The starting design is a 66-residue minibinder with three helices and a short strand, set against a VRR-NUC domain-containing protein from Alphaproteobacteria.

Target sequence: MLKLRPELAASTAARKARSKGSPEDRLHRAVASYLSLALHDDECLWWHCPNGEYRSPKTAAKLKAFGVRPGVPDICLILPGGTAGFIELKAEKGVLSPTQKAFSLRSNSIGAKWAVCRSLEEVAITLNNWGVPLHATLFNNQICKRLA

Starting binder sequence: PSEAEYEEALERVRARMRERFGGLIVVDEDEIDAYIELQDAIEADPEGADRYYEAFMAALREARRR

Structure prediction before any mutation:
Amino acid sequence: MLKLRPELAASTAARKARSKGSPEDRLHRAVASYLSLALHDDECLWWHCPNGEYRSPKTAAKLKAFGVRPGVPDICLILPGGTAGFIELKAEKGVLSPTQKAFSLRSNSIGAKWAVCRSLEEVAITLNNWGVPLHATLFNNQICKRLA
Amino acid sequence: PSEAEYEEALERVRARMRERFGGLIVVDEDEIDAYIELQDAIEADPEGADRYYEAFMAALREARRR
């Protein structure tokens, strides 16, 4: 863990509270932060689809009437060339739900790109395989120390 | 602070990072965690963004010297 200077201490208390969640939530935050560094909007547009929060029955009915779809991945993308991309984020032992699996099958059959990723490294590899220019790269600290 | 103030400050910091790294930012997972702390600090106080950025870069330099 990197040492932070004291001037960040007060604001980091609020951040620590927000980042406390499940392992999957921590992965989501790290991925969003990485993508904000790695992607340029004019090359690859991306967004988070917030499908997991509690909704009152009235709100849930309204969203269903407006076409909300269960199983949409956490990260949605417009890839270079206009192809749709989807990345489902899972903790190491997390499993796909039936609706997530159904979405993957349908999106793949239409020609979109779909993947499940369990780490920042897997996200970076997946985007690279999809031809996305990455303006931030991940390195292994062991490799970095050898090259320094 | 408004959402616009936060986004402007954060975009300015990202631009400084890209310039400092020569166009390709190179980080590891611990450094992403530190970047999250930087984002949170800027969200809470966009006017301090330059100060928080310098603290973040100092932490990166220290970690990479090991």
């Amino acid at each position: 863990m990197l040492k932070l200077r004291p001037e960040l201490a007060a604001s980091t208390a609020a951040r620590k509270a927000r980042s406390k969640g499940s392992p999957e939530d921590r992965l989501h935050r790290a991925v969003a932060s990485y993508l904000s560094l790695a992607l340029h909007d004019d090359e690859c547009l991306w967004w988070h689809c917030p499908n997991g929060e509690y909704r009152s029955p009235k709100t849930a009915a309204k969203l269903k009437a407006f076409g909300v779809r269960p199983g949409v991945p956490d990260i949605c993308l417009i890839l270079p060339g206009g192809t749709a991309g989807f990345i489902e984020l899972k903790a190491e032992k997390g499993v796909l739900s039936p609706t997530q699996k159904a979405f993957s099958l349908r999106s793949n059959s239409i020609g979109a790109k779909w993947a499940v990723c369990r780490s920042l490294e897997e996200v970076a590899i997946t985007l690279n395989n999809w031809g996305v220019p990455l303006h931030a790269t991940l390195f292994n600290n062991q490799i970095c120390k050898r090259l320094a | 602070p408004s959402e616009a103030e936060y986004e402007e400050a954060l975009e300015r910091v990202r631009a400084r990072m890209r310039e400092r790294f020569g166009g390709l930012i190179v980080v590891d997972e611990d450094e992403i965690d530190a970047y999250i702390e930087l984002q949170d600090a800027i969200e809470a106080d966009p006017e301090g963004a330059d100060r928080y950025y310098e603290a973040f870069m100092a932490a990166l330099r220290e970690a990479r010297r090991r």

All structures and outcomes described here are computed predictions, and none has been measured in an experiment.

The binder's strand pairs with a target strand, as binder Ile25 and Val27 make backbone hydrogen bonds to target His135, Thr137 and Phe139. The first helix rests on target Leu37 and His40. The second lies across target Arg29, Ser33 and Tyr34, while the third meets the target's N-terminal segment. Each candidate adds mutations to the baseline, the best design so far, and they are carried forward only if the candidate does better.

The first candidate combines L24R, Y35F and E37D. Binder Leu24 lies against target His135, Ala136 and Thr137, Tyr35 against target Ser33 and Leu37, and Glu37 pairs with target Arg15. The candidate is predicted to bind worse. Asp37 adds a salt bridge to target Arg18, but Arg24 only grazes the target, so lost packing beside the strand may outweigh that gain.

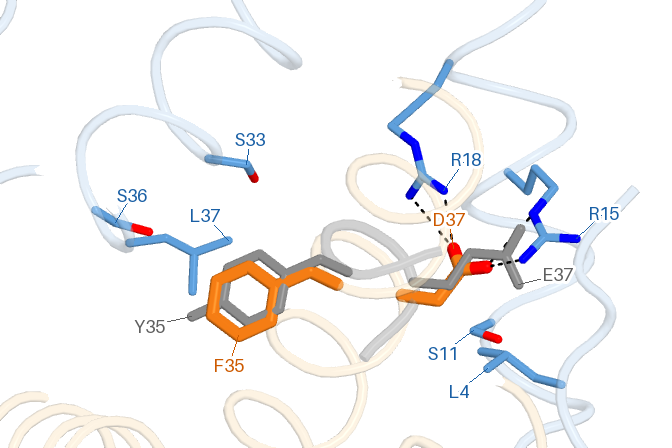
E37D and Y35F near target Arg15, Arg18, Ser33 and Leu37, with old side chains gray, new ones orange and target residues blue. Throughout, dashed lines are the polar contacts of just the one model drawn; the text counts only contacts that most of the models share.

Next come R18P, A55V and R64Y. Binder Arg18 hydrogen-bonds to target His40, Ala55 touches target Arg5, and binder Arg64 has no regular partner. The set is expected to reduce affinity greatly, and no reliable placement emerges. Proline lacks a backbone amide hydrogen and may disrupt the first helix.

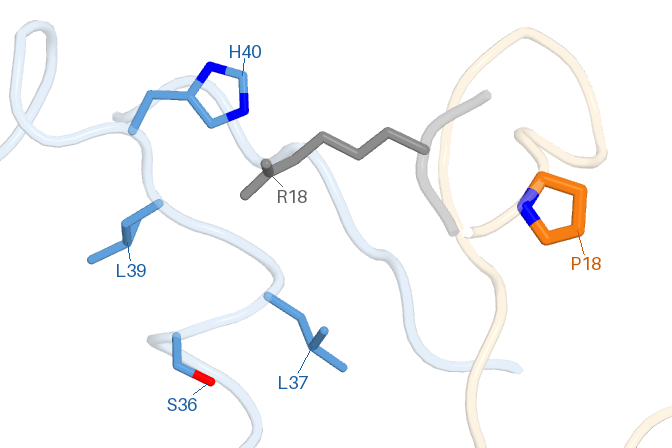
R18P overlaid on the baseline pose, beside target Leu37 and His40.

E29T, A34G and Y52F alter binder residues that respectively brush target Leu120, meet Leu2 and rest on Leu8. This candidate underperforms badly in silico, leaving its position uncertain. Glycine's flexibility could weaken the second helix, although no contacts are available to confirm this.

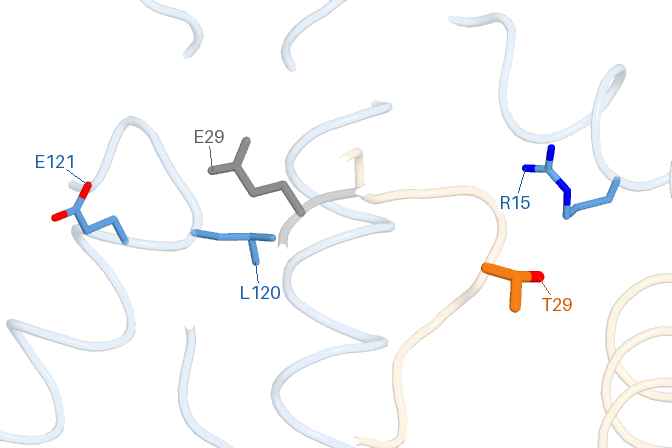
E29T overlaid on the baseline pose, near target Leu120 and Glu121.

Consider L24T, I36N and D40E. Binder Leu24 covers the start of the target strand, Ile36 lies on target Arg29 and Ser33, and Asp40 pairs with that arginine. Together the mutations are predicted to diminish binding. Asn36 hydrogen-bonds to target Ser33, but Thr24 keeps only target Ala136 and Glu40 loses the salt bridge. Preserving a charge is apparently no guarantee of preserving its partner.

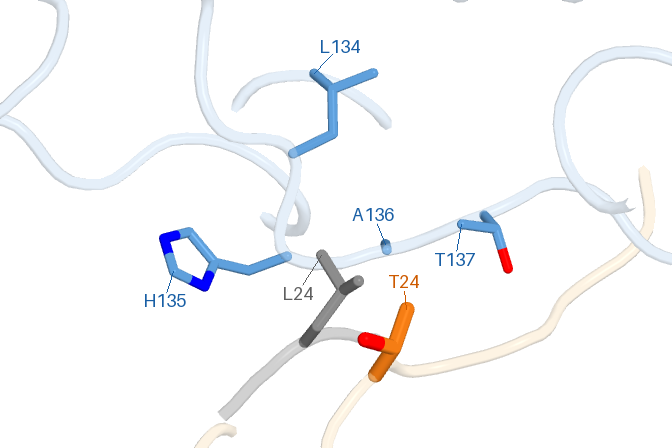
L24T beside target His135, Ala136 and Thr137.

In R14T, E29H and A63M, the outgoing arginine touches target Leu37, the glutamate grazes target Leu120, and the alanine meets target Leu2. Predicted binding is worse. Although His29 gains a hydrogen bond to target Glu121, binder positions 31, 34 and 63 all lose their packing against target Leu2, and Thr14 hardly reaches the target. These losses plausibly dominate.

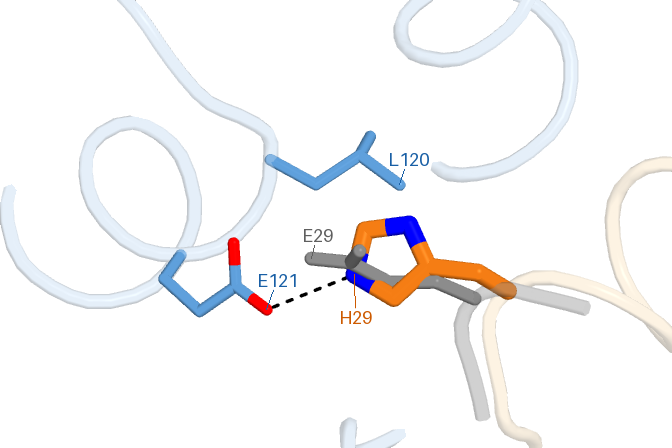
E29H with target Leu120 and Glu121.

R14E, D28E and D33E put glutamate at sites that respectively contact target Leu37, Asn141 and, faintly, Met1. A large reduction in affinity is expected. With no dependable pose, the cause is unclear, though reversing the charge at binder position 14 is the most drastic chemical change.

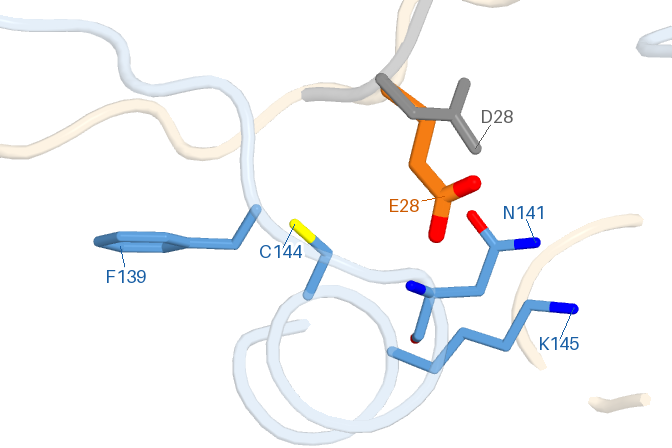
D28E near target Phe139, Asn141 and Lys145.

Another candidate carries I25L, V26L and Q39D. Binder Ile25 and Val26 line the target strand, and Gln39 hydrogen-bonds to target Ser33. It is predicted to bind far worse and cannot be placed with confidence. Leucine favors strands less than beta-branched isoleucine and valine do, which may loosen the pairing.

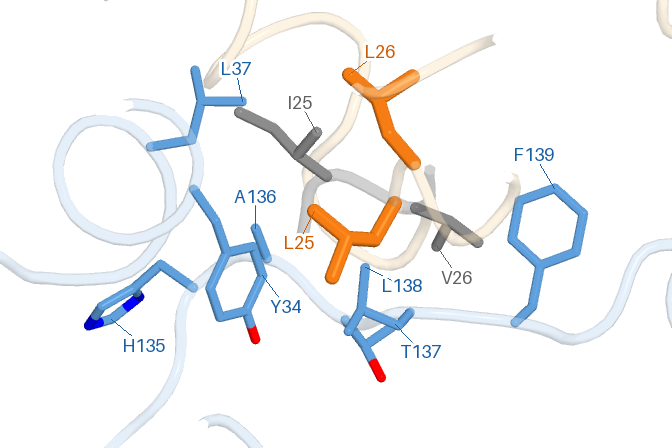
I25L and V26L overlaid on the baseline pose, along target His135 to Phe139.

Now take R14K, I36M and E37D. Binder Arg14 rests on target Leu37, Ile36 on target Arg29 and Ser33, and Glu37 touches target Leu4 while pairing with target Arg15. The combination is predicted to boost binding greatly, and all three mutations enter the baseline.

Lys14 hydrogen-bonds to the backbone of target Ser36. Met36 spreads over target Arg18, Arg29 and Ala30, and Asp37 forms salt bridges with both target Arg15 and Arg18. Arginine offers a hydrocarbon stem and a charged tip, so a flexible methionine beside an acid probably suits this patch. No single mutation can take the credit, and E37D has already appeared in a candidate that lost.

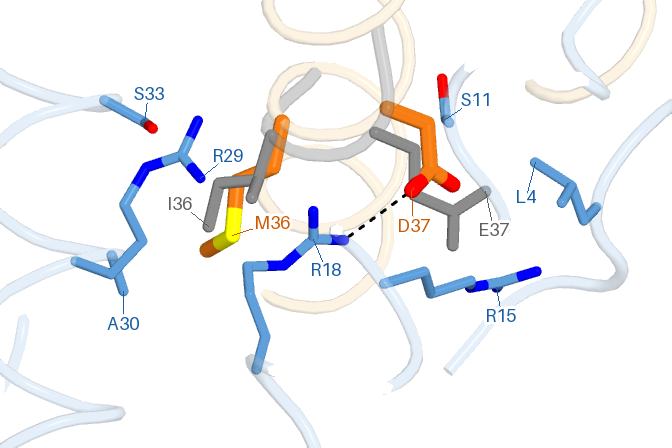
E37D and I36M among target Arg15, Arg18, Arg29 and Ala30.

K14L, D28M and D40W follow. Binder Lys14 holds the backbone of target Ser36, Asp28 now lacks a steady partner, and Asp40 bridges target Arg18 and Arg29. In silico the candidate underperforms severely, with no trustworthy pose. Tryptophan cannot supply those salt bridges, nor leucine that hydrogen bond, and either loss could be responsible.

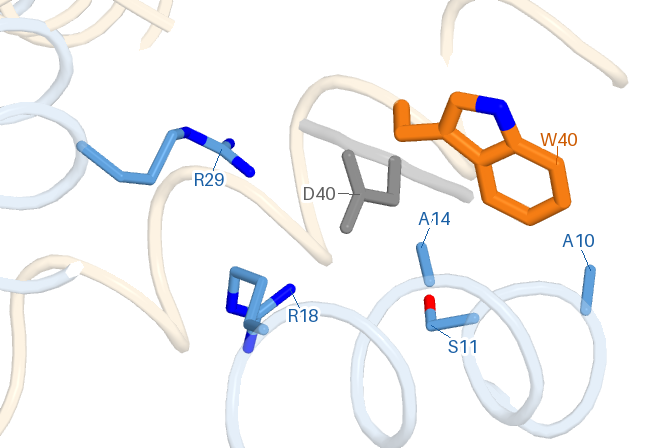
D40W overlaid on the baseline pose, near target Ala14, Arg18 and Arg29.

With K14S, F21I and A41T, the same lysine changes alongside binder Phe21, which has no stable target contact, and Ala41, which makes a backbone hydrogen bond with target Ser11. Expected affinity falls sharply, and the binding geometry is unresolved. Serine may be too short to stand in for lysine, or the smaller Ile21 may disturb the binder's own fold.

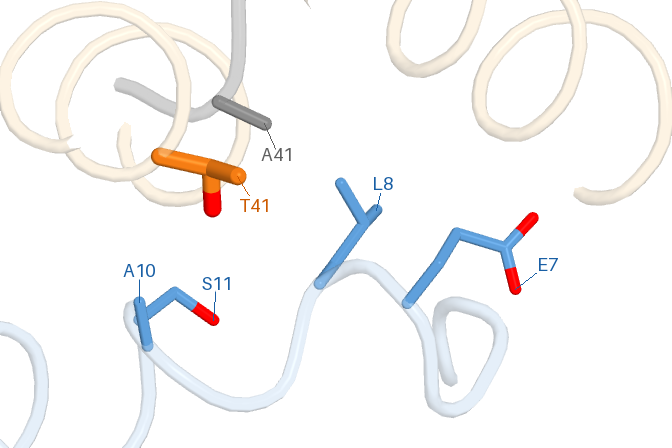
A41T near target Leu8, Ala10 and Ser11.

The trio K14M, A34V and D37H replaces the lysine bonded to target Ser36, an alanine skimming target Leu2, and the aspartate paired with target Arg15 and Arg18. It is predicted to diminish binding strongly. No convincing complex forms, perhaps because a mostly neutral histidine serves those arginines poorly and methionine lacks lysine's hydrogen-bond donor.

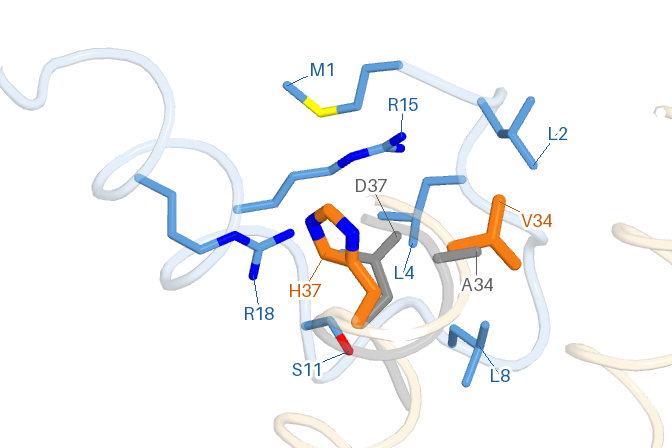
D37H and A34V overlaid on the baseline pose, with target Leu2, Arg15 and Arg18.

Turn to R18N, D28F and A55Y. Binder Arg18 hydrogen-bonds to target His40 and the target's Leu37 backbone, Asp28 is unengaged, and Ala55 touches target Glu7. This candidate is predicted to bind much worse. Phe28 reaches target Phe139 and Cys144, and Tyr55 covers target Arg5, Glu7 and Leu8, but Asn18 loses the hydrogen bonds and packing on target Thr137 thins. The added aromatic contacts seem unable to compensate.

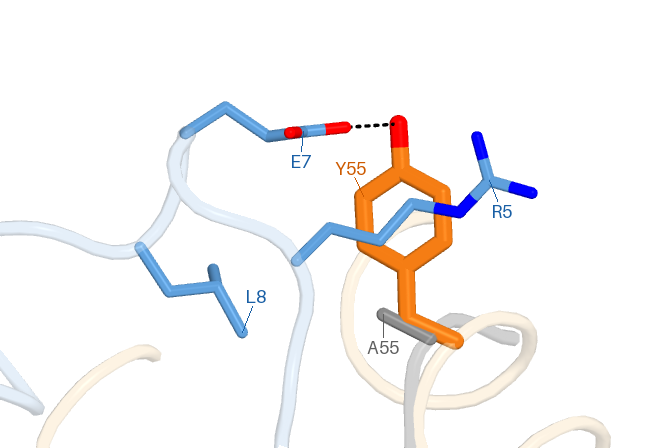
A55Y against target Arg5, Glu7 and Leu8.

V26T, Y35S and A59N make three sites more polar. Binder Val26 sits on target Thr137 and Phe139, Tyr35 engages target Ser33, Ser36 and Leu37, and Ala59 meets target Arg5. The result underperforms by a wide margin in silico and has no well-defined placement. Removing the tyrosine ring could leave a gap in the interface.

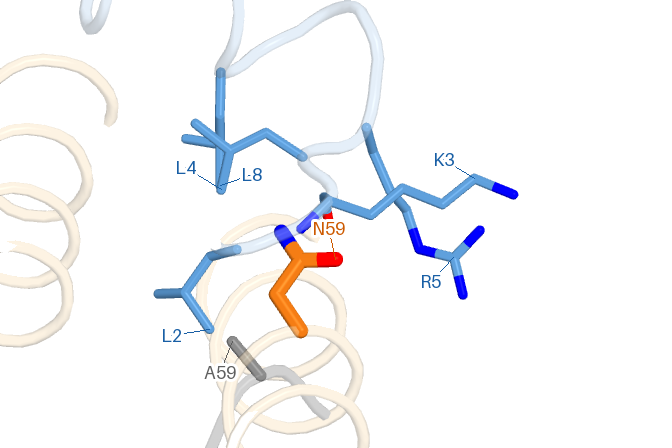
A59N near target Leu4, Arg5 and Leu8.

For R20E, A34L and E43A, the existing contacts are sparse: binder Arg20 and Glu43 have no consistent partner, and Ala34 just reaches target Leu2. The candidate outperforms the baseline in silico and replaces it, so all three mutations stay. Leu34 now packs against target Leu2 and binder Tyr35 against target Ser36, although backbone hydrogen bonds with target Ser11 are lost. Better hydrophobic contact is a likely reason, but Glu20 and Ala43, still off the interface, could contribute indirectly.

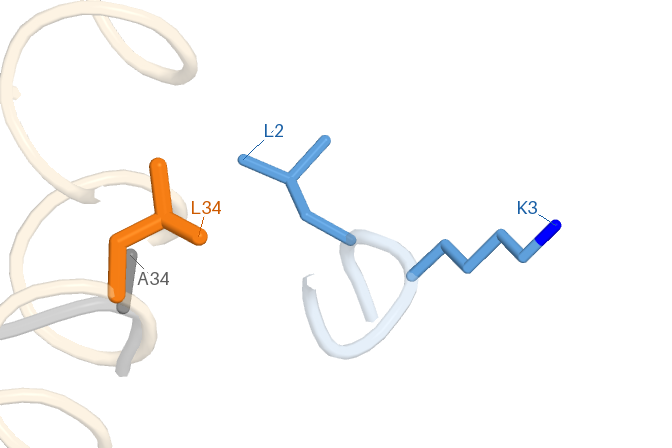
A34L beside target Leu2 and Lys3.

L24H, Q39E and Y52H come next. Binder Leu24 lies along target His135 to Thr137, Gln39 hydrogen-bonds to target Arg29, Ser33 and Ser36, and Tyr52 touches target Leu8. The mutations are expected to reduce affinity. His24 gains a hydrogen bond to target Thr137 and Glu39 a salt bridge to target Arg29, but His52 disengages, and binder Asp30 and Leu34 lose target Leu2. The new polar bonds may not repay the lost packing.

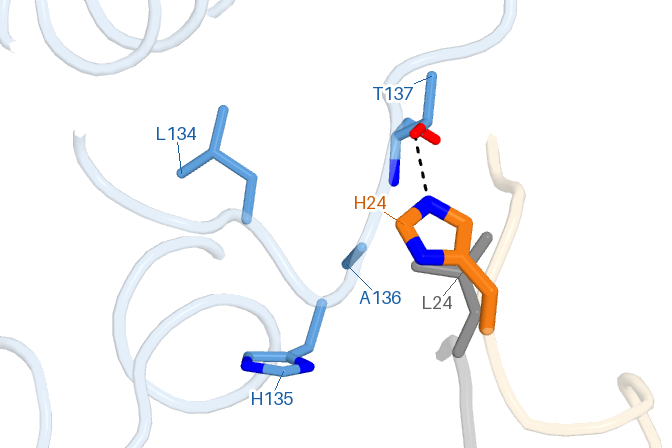
L24H alongside target His135, Ala136 and Thr137.

In K14S, M36L and R65F, the binder's lysine starts out bonded to target Ser36, its methionine spans target Arg18, Arg29 and Ala30, and its arginine has no lasting contact. Binding is predicted to be far worse, with no credible pose. Serine and leucine are both shorter than the residues they replace, so reach may be the problem.

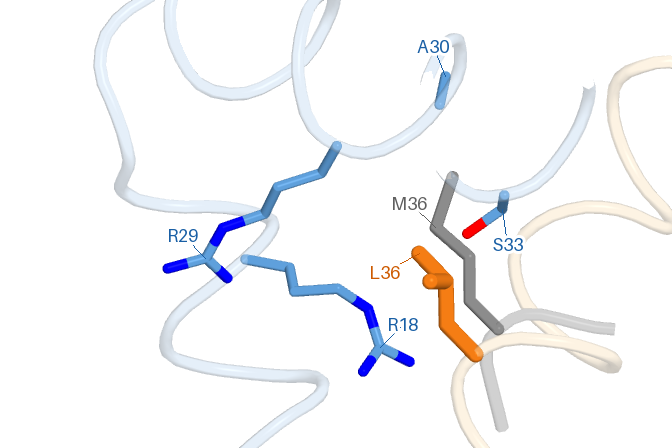
M36L near target Arg18, Arg29 and Ala30.

M36L also appears with I25E and D30N. Besides the methionine on the target's arginines, this changes binder Ile25, paired with the target strand, and Asp30, which touches target Leu2. The candidate underperforms heavily in silico, and its placement is uncertain. Suspicion falls on M36L again, but a charge beside target Ala136 could be just as damaging.

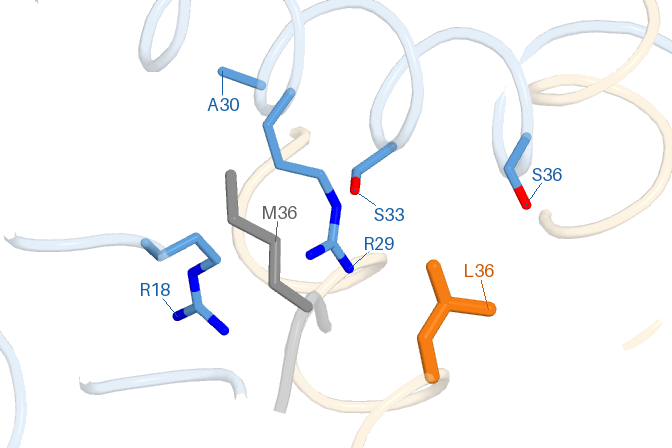
M36L overlaid on the baseline pose, by target Arg18, Arg29 and Ser33.

Consider V26T, L34W and A63P. Binder Val26 contacts target Thr137, Phe139 and Cys144, Leu34 rests on target Leu2, and Ala63 brushes target Lys145. The set is predicted to diminish binding greatly. The binder shifts: Thr26 retains only target Phe139, Trp34 leaves target Leu2, and Pro63 makes no steady contact. Tryptophan may be too bulky here, and proline may distort the third helix.

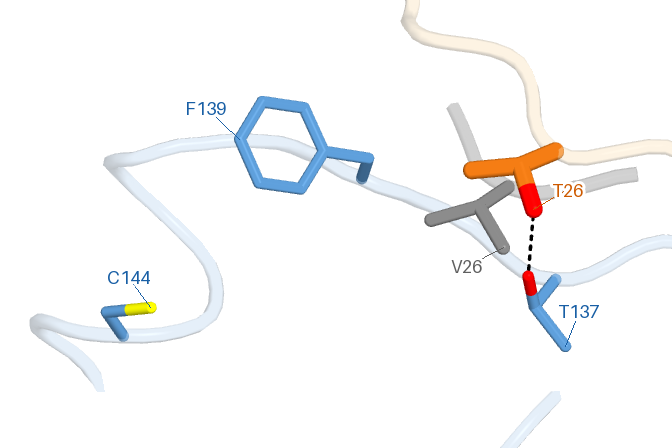
V26T with target Thr137, Phe139 and Cys144.

K14I, D37T and A41L replace the lysine bonded to target Ser36, the aspartate bridging target Arg15 and Arg18, and an alanine lightly touching target Leu8, Ala10 and Ser11. This candidate is predicted to bind worse. Leu41 settles against target Leu8, but Ile14 only skims the surface, and Thr37 offers a hydrogen bond to target Arg18 in place of the salt bridges. Weaker polar anchoring probably costs more than the packing returns.

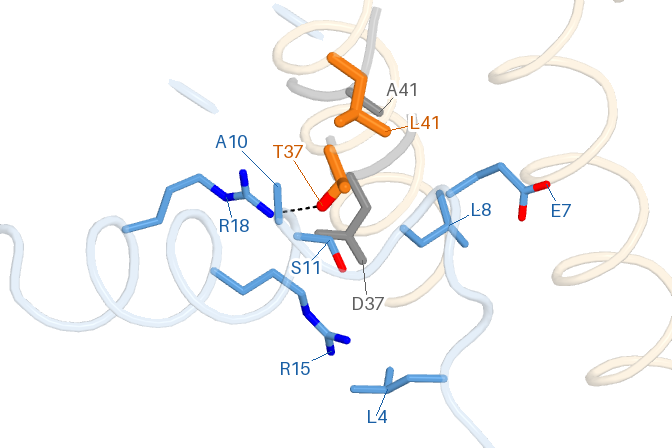
D37T and A41L near target Leu8, Ser11, Arg15 and Arg18.

The best design overall carries R14K, R20E, A34L, I36M, E37D and E43A, and it is predicted to bind far better than the start.

Final binder sequence: PSEAEYEEALERVKARMREEFGGLIVVDEDEIDLYMDLQDAIAADPEGADRYYEAFMAALREARRR

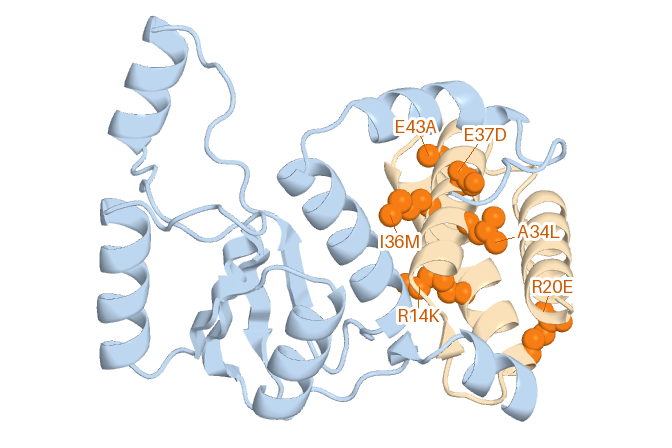
The whole final complex, with the target pale blue, the binder pale orange and side chains that differ from the start as orange spheres.

What does this target want from a binder? Because the mutations come in groups, each preference is an inference. The predictions favor a short strand at binder positions 25 to 27, built from hydrophobic, beta-branched residues and preceded by Leu24, to pair with target His135 through Phe139. Facing target Arg15, Arg18 and Arg29, they favor aspartates at binder positions 37 and 40, with a flexible methionine at 36.

Around target Ser33 to His40, the favored binder residues are Lys14, Arg18, Tyr35 and Gln39, long side chains that can pack or donate hydrogen bonds. Target Leu2 and Leu8 appear best served by a leucine at binder position 34 and a tyrosine at 52. The predictions disfavor removing the acids that face the target's arginines, replacing binder Lys14 with a neutral residue, and making the strand polar. They also argue against proline or glycine in the helices, and against adding bulk or new polar bonds at the expense of existing packing.